Engineer: The target is a MerR-family DNA-binding transcriptional regulator from Actinomycetota, possibly just one domain of it. Our binder is an antibody Fv, with heavy chain HC and light chain LC.

Target: MSPLPFDDPAAPLYSVGQVAGMLAVQPAFLRRLDTHAVVSPARSDGGQRRYSRHQVEQLQQVCALVDEGVTLPGVRHVLGLRARVAELEAEVARLRRR

Starting Fv: VH: QVQLQESGPGLVKPSETLSLTCTVSGGSISSRRYRWGWIRQPPGKGLEWIGSISYNGWTQYNPSLKSRVTISVDTSKNQFSLKMNSMTAADTAVYYCARMDLKLGRGSGFSLHIVFDYWGQGTLVTVSS VL: QSALTQPPSVSGAPGQRVAISCTGSSAKTAGYTSAHWYQQLPRTAPKLLIYGNSNRPSGVPDRFSGSQSGTSASLVITGLQPEDEADYFCQSFSLSLNKRVFGTGTKVTVL

Modelled complex:
């Protein structure tokens, strides 16, 4: 509802149509991102794509990069590198606490 | 600085089709970043989103209006347009075109937001016999 | 009709604080995304005031602030000025209706 109902950012709650509407992009574009392994949502019992809040945040990054002219393979690399940086930053923070 | 200007007839007869055009200056309508929307406001009332067109030509429509609305783009004239069939008195309103931008924000929840950041001045369309 | 409800009007004297609520219907069950706020001065087009619940674009005075809690978003104007007299609309995306929705609008009167 409103932003409230979900504490679990990994729960697969949003349909292709909802995400497409939210981001003002074609559903076909979202399906292409899945095909190219850029963002791969879970599937419902009926086989329908379901995106988590975390994946919607990733799609926001994807839209920004595509808007800058980055190709889909490039987008996948940038997302991978950002994830690795986040992991390393978390590890550094953990080590500095000791 | 981007500017938007609506043009079209101010008077439409019942059952006829409204046709409005929005001319964009100071920016390109085919920019990958922006979407282009139509919003209306009956006199003294609130705002209603009609629909929008994405940088790649894909349209979104308000489900309550979509059966009679078509939004299109003419890149050679840097314009986008609204057609609305079967006009009635209830469709009398000021019609705005607007640019839709992706903005980053802080806070809980989603970080990227589609907002209407630049609006045309609006054009009154009256539906009357 | 809109599913985002705002009070029809609020008023305050110069220097006072006013708050405007924007409430989504819980009967719809699917939520709204973040709230955005637009100011519409008399006989002019709306202008973006707040986006993503609480973010101010460049040029918007810091006496305007926004927040969200539950199914409700709020716009607060502190230090109310005569030029703040306008209509204010919230706006969000309805996941259940799959559309962009404006609130019913609030007229702010400066006494």
């Amino acid at each position: 509802m409103s932003p409230l109902p979900f504490d679990d950012p990994a729960a697969p709650l949003y349909s292709v149509g909802q995400v497409a509407g939210m981001l003002a992009v074609q559903p076909a574009f979202l399906r292409r991102l899945d095909t190219h392994a850029v963002v791969s949502p879970a599937r419902s019992d009926g086989g329908q794509r379901r995106y988590s809040r975390h994946q919607v945040e990733q799609l926001q990054q994807v839209c920004a990069l595509v808007d800058e002219g980055v190709t889909l393979p490039g987008v996948r690399h940038v997302l991978g590198l950002r994830a690795r940086v986040a992991e390393l930053e978390a590890e550094v923070a953990r080590l500095r606490r000791r | 600085q981007v500017q938007l200007q609506e043009s079209g007839p101010g008077l439409v007869k019942p059952s006829e089709t409204l046709s409005l055009t929005c001319t964009v200056s100071g920016g390109s309508i085919s920019s990958r970043r922006y979407r282009w929307g139509w919003i209306r406001q009956p006199p003294g009332k609130g705002l209603e989103w009609i629909g929008s067109i994405s940088y790649n030509g894909w349209t979104q429509y308000n489900p309550s209006l979509k059966s009679r609305v078509t939004i299109s783009v003419d890149t050679s004239k840097n314009q986008f347009s609204l057609k609305m069939n079967s006009m009635t008195a209830a469709d009398t309103a000021v019609y705005y075109c607007a640019r839709m931008d992706l903005k980053l924000g802080r806070g809980s929840g989603f970080s990227l937001h589609i907002v209407f950041d630049y609006w045309g001045q609006g054009t009154l369309v009256t539906v009357s016999s | 009709q809109s599913a985002l409800t705002q009070p029809p009007s609020v008023s305050g004297a110069p220097g006072q604080r006013v708050a405007i609520s924007c409430t989504g219907s819980s009967a719809k069950t699917a939520g709204y995304t973040s709230a955005h706020w637009y100011q519409q001065l008399p006989r002019t087009a709306p202008k973006l005031l707040i986006y993503g619940n609480s973010n101010r674009p460049s040029g918007v005075p810091d006496r305007f602030s926004g927040s969200q809690s539950g199914t409700s978003a709020s716009l607060v104007i502190t230090g109310l000025q005569p030029e703040d007299e306008a209509d204010y609309f919230c706006q969000s995306f309805s996941l259940s209706l799959n559309k962009r929705v404006f609130g019913t609008g609030t007229k702010v009167t400066v006494l």

Where does it sit?

Analyst: Mainly across the target's helix and loop from Gln18 to Pro27, and along another helix around Gln60 and Asp67. Numbering is sequential along each chain, not an antibody scheme, and residues without HC or LC are the target's. All structures and binding effects here come from computation, not measurement.

Engineer: LC Arg100, in CDR-L3, hydrogen-bonds to the Gly21 backbone. Any binding benefit from LC Arg100 to Lys?

Analyst: None, it's a predicted liability. The lysine only grazes Gly21, the Fv repositions, and HC Phe110 leaves Met22. Positive charge alone seems insufficient; arginine's reach and flat hydrogen-bonding group probably matter.

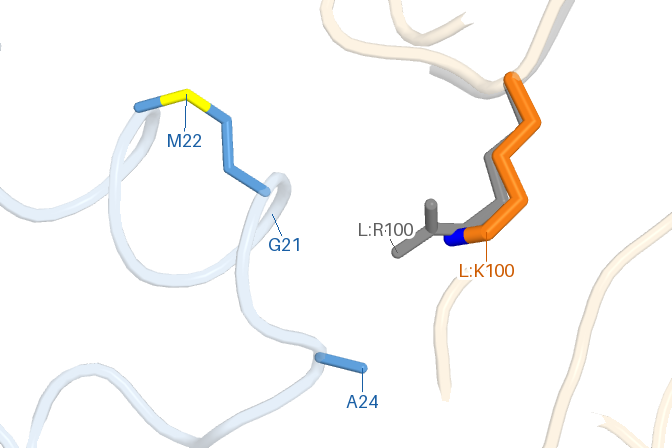
LC Arg100 to Lys near Gly21, Met22 and Ala24, with the old side chain gray, the new one orange and target residues blue. Only one of the repeated predictions is pictured each time, with dashes for its possible hydrogen bonds; a bond that most other predictions lack is treated as absent in the text.

Engineer: HC Asn56, in CDR-H2, hydrogen-bonds to Gln26. Does HC Asn56 to Ser cost us anything?

Analyst: No cost; predicted binding holds. The shorter serine hardly reaches Gln26, so that bond apparently adds little, perhaps because water can replace it. The baseline, our best design so far, keeps asparagine.

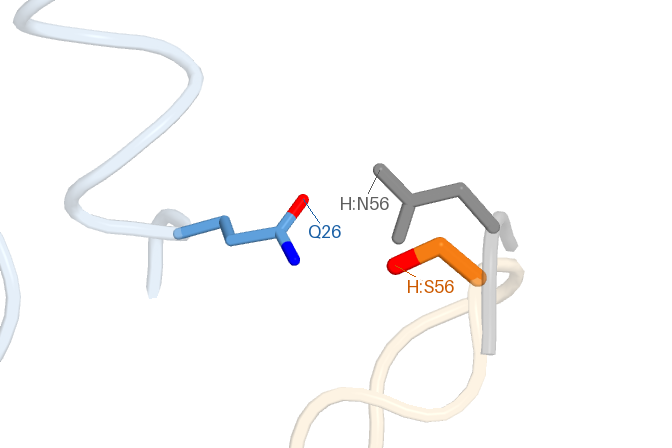
HC Asn56 to Ser beside Gln26.

Engineer: HC Leu112, in CDR-H3, rests against Gln60 and hydrogen-bonds to it through its own backbone. Is the HC Leu112 to Val candidate worse than the baseline?

Analyst: No, it's predicted to bind better, and becomes the baseline. Valine meets Leu23, while HC Leu102 takes up contact with Gln60. A smaller nonpolar side chain may let the loop settle more snugly.

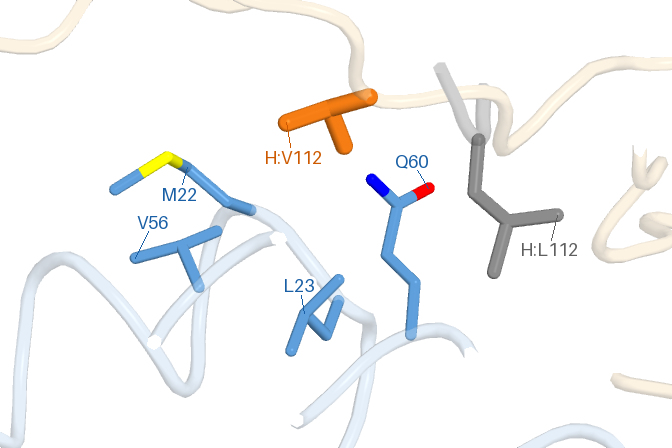
HC Leu112 to Val among Met22, Leu23, Val56 and Gln60.

Engineer: LC Ser34, in CDR-L1, has no consistent target contact. What's your best estimate: does LC Ser34 to Arg strengthen, weaken or preserve binding?

Analyst: Weakens, by this estimate. Arginine finds no lasting partner either, although the HC Lys103 backbone gains a hydrogen bond to Gln60. The contacts don't explain the decline. Serine stays.

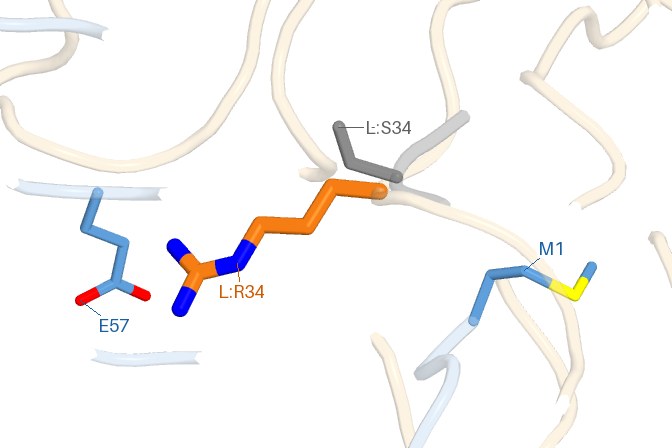
LC Ser34 to Arg, shown with Met1 and Glu57.

Engineer: LC Phe93, in CDR-L3, lies against Gly21 and Met22. Any benefit from LC Phe93 to Ile?

Analyst: None, it's a large predicted liability. The candidate has no reliable docked arrangement, so I can't describe new contacts. Glycine leaves a helix surface open for a flat ring, and branched isoleucine plausibly can't cover it the same way.

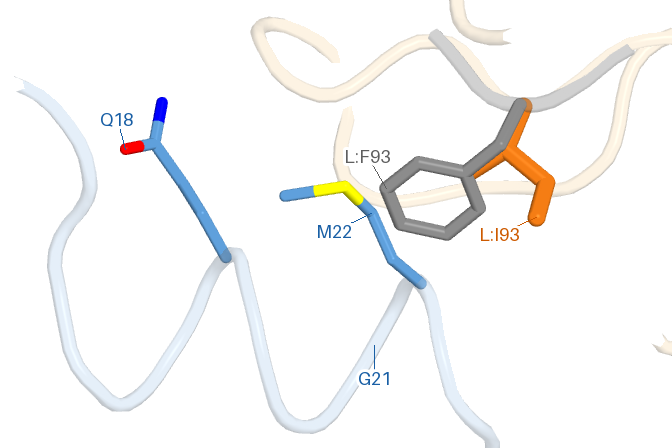
LC Phe93 to Ile, overlaid on the earlier design's pose, with Gln18, Gly21 and Met22.

Engineer: Nearby, LC Leu95 touches Tyr14 in the baseline. Does LC Leu95 to Phe cost us binding?

Analyst: No, it gains predicted binding, and we carry it forward. The ring contacts Tyr14, Gln18, Met22 and Val56, and the residue's backbone hydrogen-bonds to Gln18. The Fv also reseats: HC Ser108 bonds to Glu89, and HC Phe110 leaves Tyr14 for Arg82 and Val85. HC Leu102 loses Gln60, and HC Gly109 loses a backbone bond to Arg53. Fuller coverage of this largely nonpolar patch probably helps, though the rearrangement may contribute.

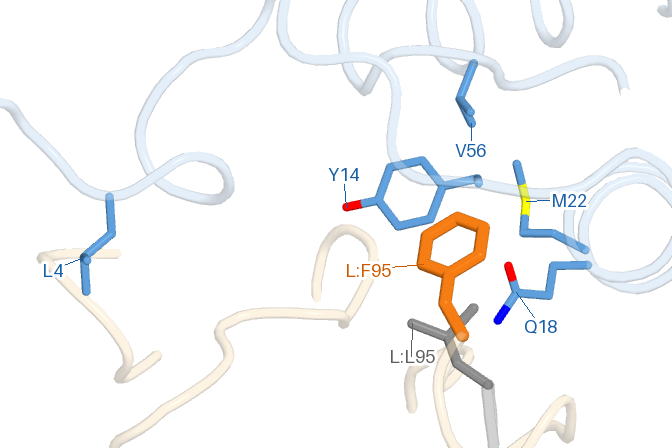
LC Leu95 to Phe among Leu4, Tyr14, Gln18, Met22 and Val56.

Engineer: Starting from that ring and its contacts, is the LC Phe95 to Ile candidate worse?

Analyst: No, they're comparable in the prediction. Isoleucine keeps Tyr14, Gln18 and Met22, but not Val56 or the backbone bond. The Fv moves again, trading its Arg82, Val85 and Glu89 contacts for HC Arg33 against Asp67, HC Leu102 against Gln60 and HC Leu104 against Ala64. Coverage seems to matter more than aromaticity here. Phenylalanine stays.

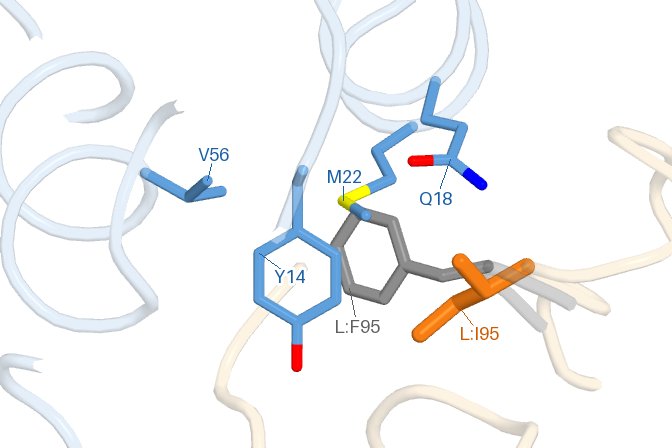
LC Phe95 to Ile with Tyr14, Gln18, Met22 and Val56.

Engineer: HC Gly109, in CDR-H3, just brushes Gln61. How do you estimate HC Gly109 to Arg affects binding?

Analyst: It's expected to weaken it. Arginine forms a salt bridge with Glu89, but HC Ser108 loses its bond there. One polar contact merely replaces another, and the loop may miss glycine's flexibility.

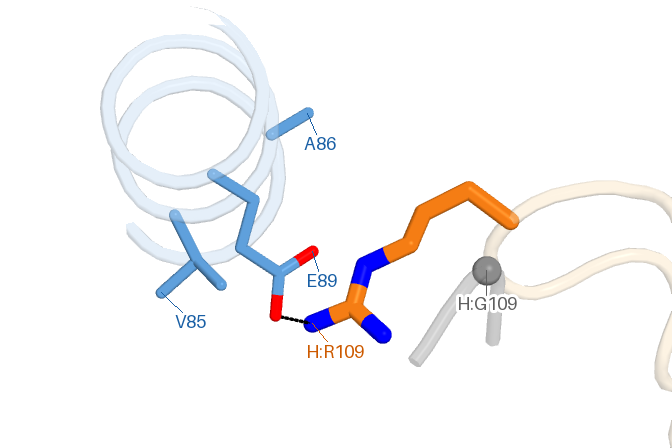
HC Gly109 to Arg near Val85, Ala86 and Glu89.

Engineer: In the current baseline, HC Val112 contacts Gln60, Gln61 and Ala64, with a backbone bond to Gln60. Any benefit from HC Val112 to Lys?

Analyst: None, it's a modelled liability. Lysine retains only the Gln60 contacts. The HC Ser111 backbone gains a bond to Gln60, but HC Arg35 loses its salt bridge with Asp67, HC Ser108 loses Glu89, and HC Phe110 loses Arg82. Since valine also beats leucine, this position seems to prefer a compact side chain.

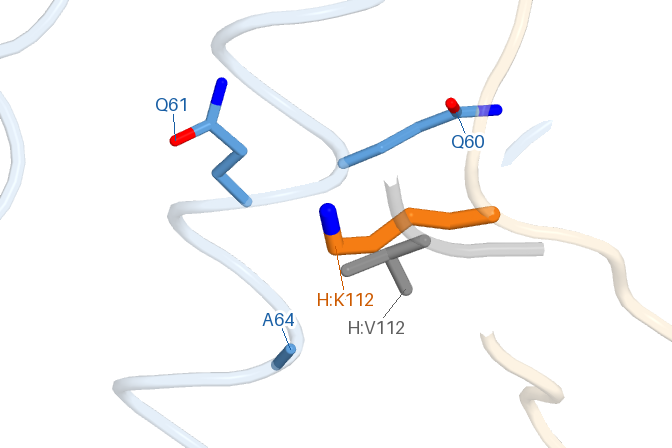
HC Val112 to Lys beside Gln60, Gln61 and Ala64.

Engineer: HC Trp58, in CDR-H2, covers Ala24, Val25, Gln26 and Pro27. Does HC Trp58 to Tyr cost anything?

Analyst: No cost; computed binding holds. Tyrosine gives up Ala24 but keeps the rest, so a smaller aromatic surface appears sufficient. The baseline retains tryptophan.

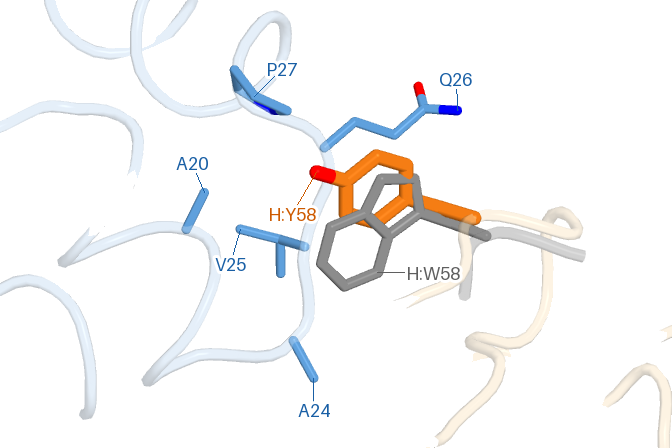
HC Trp58 to Tyr with Ala20 and the stretch from Ala24 to Pro27.

Engineer: HC Leu102, in CDR-H3, now sits against Cys63 and Ala64. Is the HC Leu102 to Trp candidate worse?

Analyst: No, it's predicted to be better, and is our new baseline. Tryptophan keeps both contacts, extends to Leu23, Gln60 and Asp67, and hydrogen-bonds to Asp67, while HC Ile114 lets go of Leu23. The indole likely suits this spot by combining a broad nonpolar face with an NH that can donate to a carboxylate.

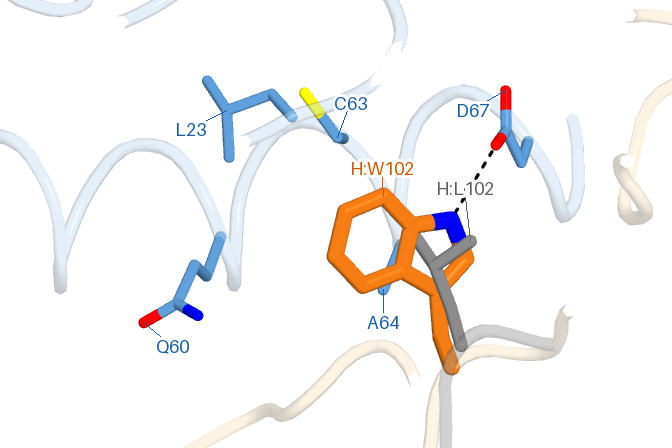
HC Leu102 to Trp among Leu23, Gln60, Cys63, Ala64 and Asp67.

Engineer: HC Phe110, in the same loop, leans on Arg82 and Val85. Your estimate for HC Phe110 to Glu: stronger, weaker or preserved?

Analyst: Weaker, by this estimate. Glutamate makes a salt bridge with Arg82, but the Val85 contact goes, as does HC Ser108's bond to Glu89. An ion pair competing with water probably can't repay the lost nonpolar contact.

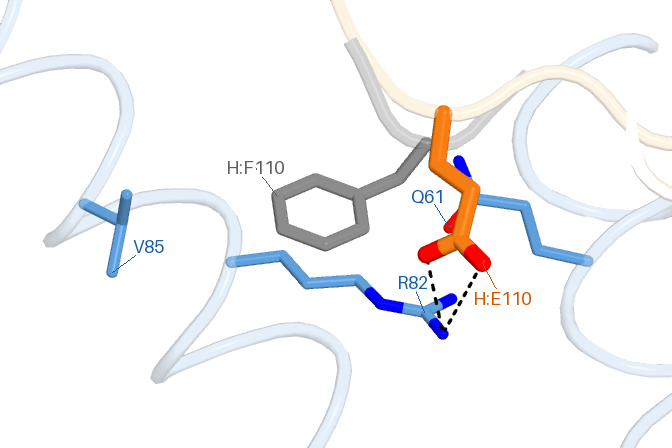
HC Phe110 to Glu near Gln61, Arg82 and Val85.

Engineer: LC Ala30, in CDR-L1, hydrogen-bonds to Tyr14 through its backbone. Any benefit from LC Ala30 to Gly?

Analyst: No predicted benefit, no harm. Glycine has no persistent contact, perhaps because the loop loosens, which suggests the bond is dispensable. Alanine stays.

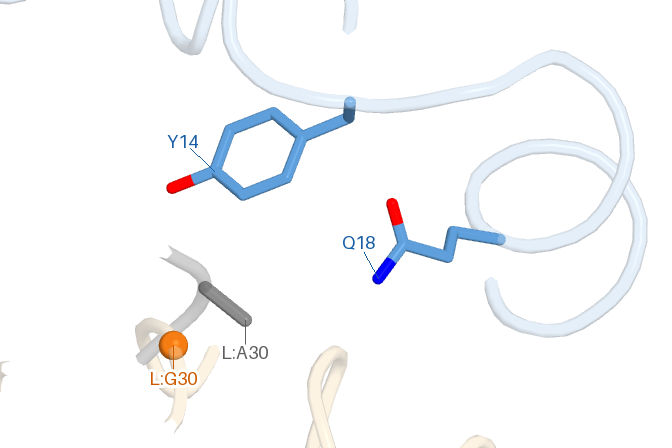
LC Ala30 to Gly near Tyr14 and Gln18.

Engineer: Back to HC Trp102, which spans Leu23, Gln60, Cys63 and Ala64 and bonds to Asp67. Does HC Trp102 to Val cost us binding?

Analyst: Yes, a great deal of predicted binding is lost. Valine reaches only Gln60, and the Fv slides. HC Arg35 trades its Asp67 salt bridge for a bond to the Leu23 backbone, HC Phe110 moves from Arg82 to Arg53 and Val56, and HC Ser108 loses Glu89. Tryptophan beats both leucine and valine, suggesting this space needs filling.

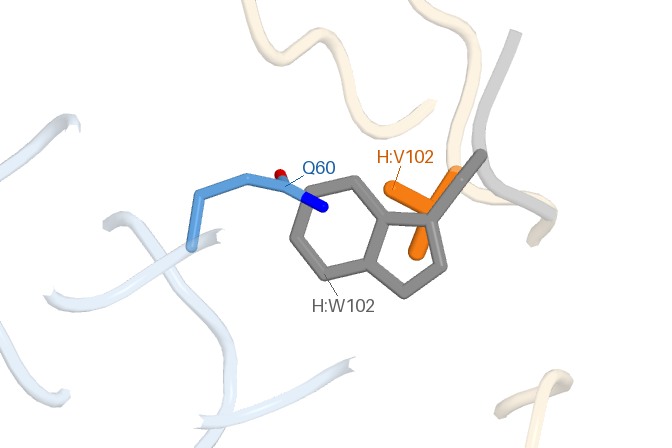
HC Trp102 to Val beside Gln60, with the old binder overlaid on the new pose.

Engineer: LC Thr33, in CDR-L1, touches Met22. Is the LC Thr33 to Leu candidate worse?

Analyst: No, they're modelled as comparable. Leucine doesn't hold on to Met22, while LC Tyr32 picks up Arg53. Either the threonine contact is minor or the new one compensates. We keep threonine.

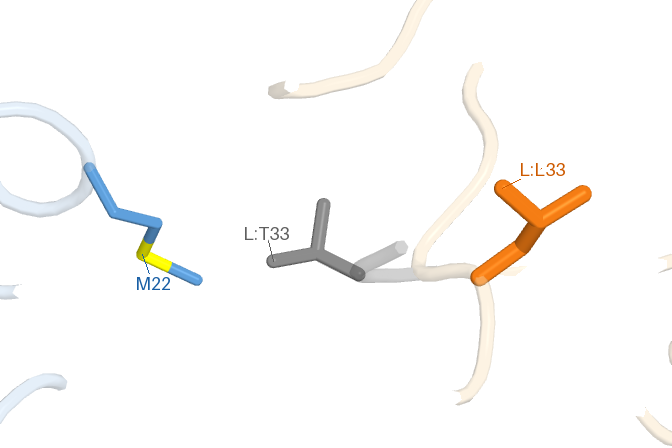
LC Thr33 to Leu beside Met22.

Engineer: LC Ser26, also in CDR-L1, makes no regular target contact. Would you estimate that LC Ser26 to Ala strengthens, weakens or preserves binding?

Analyst: Preserves it, by this estimate. Alanine stays clear of the target too, so the hydroxyl presumably does little for the interface. The baseline is unchanged.

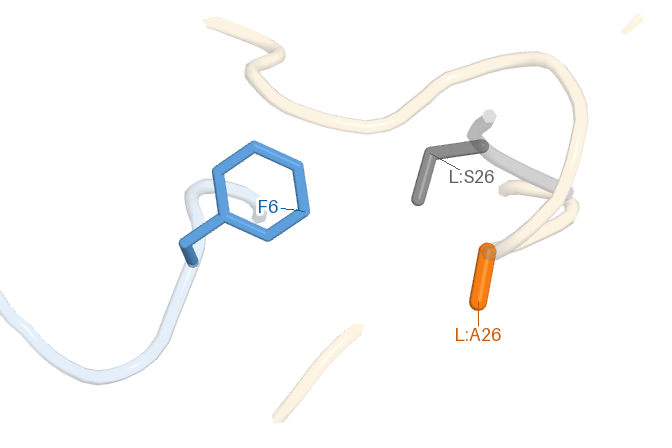
LC Ser26 to Ala, shown with Phe6.

Engineer: HC Arg35, in CDR-H1, lies against Ala24, bonds to its backbone and forms a salt bridge with Asp67. Any benefit from HC Arg35 to Ser?

Analyst: None, it's a major predicted liability. Serine scarcely meets Ala24, and the Fv changes position. HC Trp102 loses Leu23 and its Asp67 bond, and HC Ser108 loses Glu89. New contacts from HC Trp58 to Ala20 and from HC Phe110 to Tyr14 and Met22 don't compensate. Arginine probably anchors the Fv by spanning two separate stretches of the target.

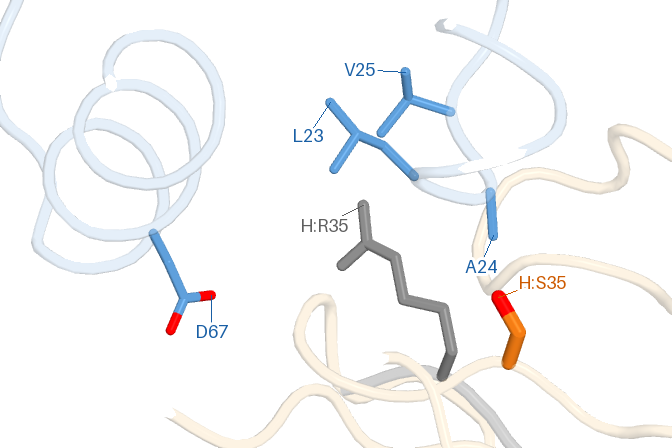
HC Arg35 to Ser with Leu23, Ala24, Val25 and Asp67.

Engineer: Which design comes out best overall?

Analyst: The one carrying HC Leu112 to Val, LC Leu95 to Phe and HC Leu102 to Trp. It's predicted to bind far better than the start, with a confidently modelled interface.

Final Fv: VH: QVQLQESGPGLVKPSETLSLTCTVSGGSISSRRYRWGWIRQPPGKGLEWIGSISYNGWTQYNPSLKSRVTISVDTSKNQFSLKMNSMTAADTAVYYCARMDWKLGRGSGFSVHIVFDYWGQGTLVTVSS VL: QSALTQPPSVSGAPGQRVAISCTGSSAKTAGYTSAHWYQQLPRTAPKLLIYGNSNRPSGVPDRFSGSQSGTSASLVITGLQPEDEADYFCQSFSFSLNKRVFGTGTKVTVL

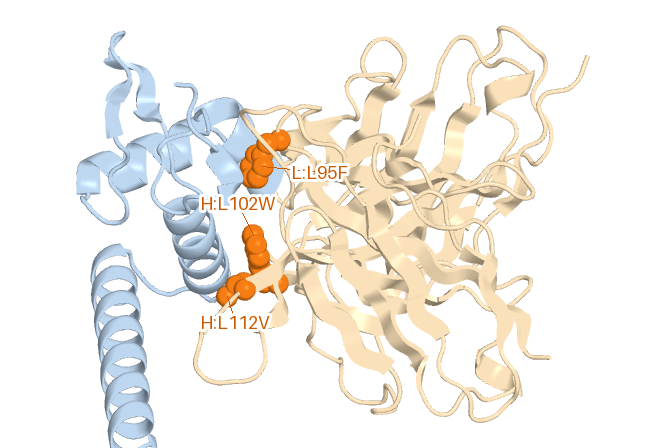
The whole final complex, with the target pale blue, the binder pale orange and side chains that differ from the start as orange spheres.

Engineer: So what does this target want from a binder?

Analyst: The predictions favor two anchoring regions. Around Leu23, Ala24 and the helix from Gln60 to Asp67, they favor arginine at HC 35, a broad hydrogen-bonding ring at HC 102 and compact valine at HC 112. Around Tyr14 to Met22, they favor phenylalanine at LC 93, phenylalanine or isoleucine at LC 95, and arginine at LC 100 to reach the target's backbone.

Further out, either tryptophan or tyrosine serves at HC 58, and phenylalanine is preferred to glutamate at HC 110. HC 56 and LC 26, 30 and 33 tolerate the swaps tried. The predictions argue against shrinking the anchors or introducing charge at LC 34 or HC 109, 110 and 112, even where a salt bridge forms.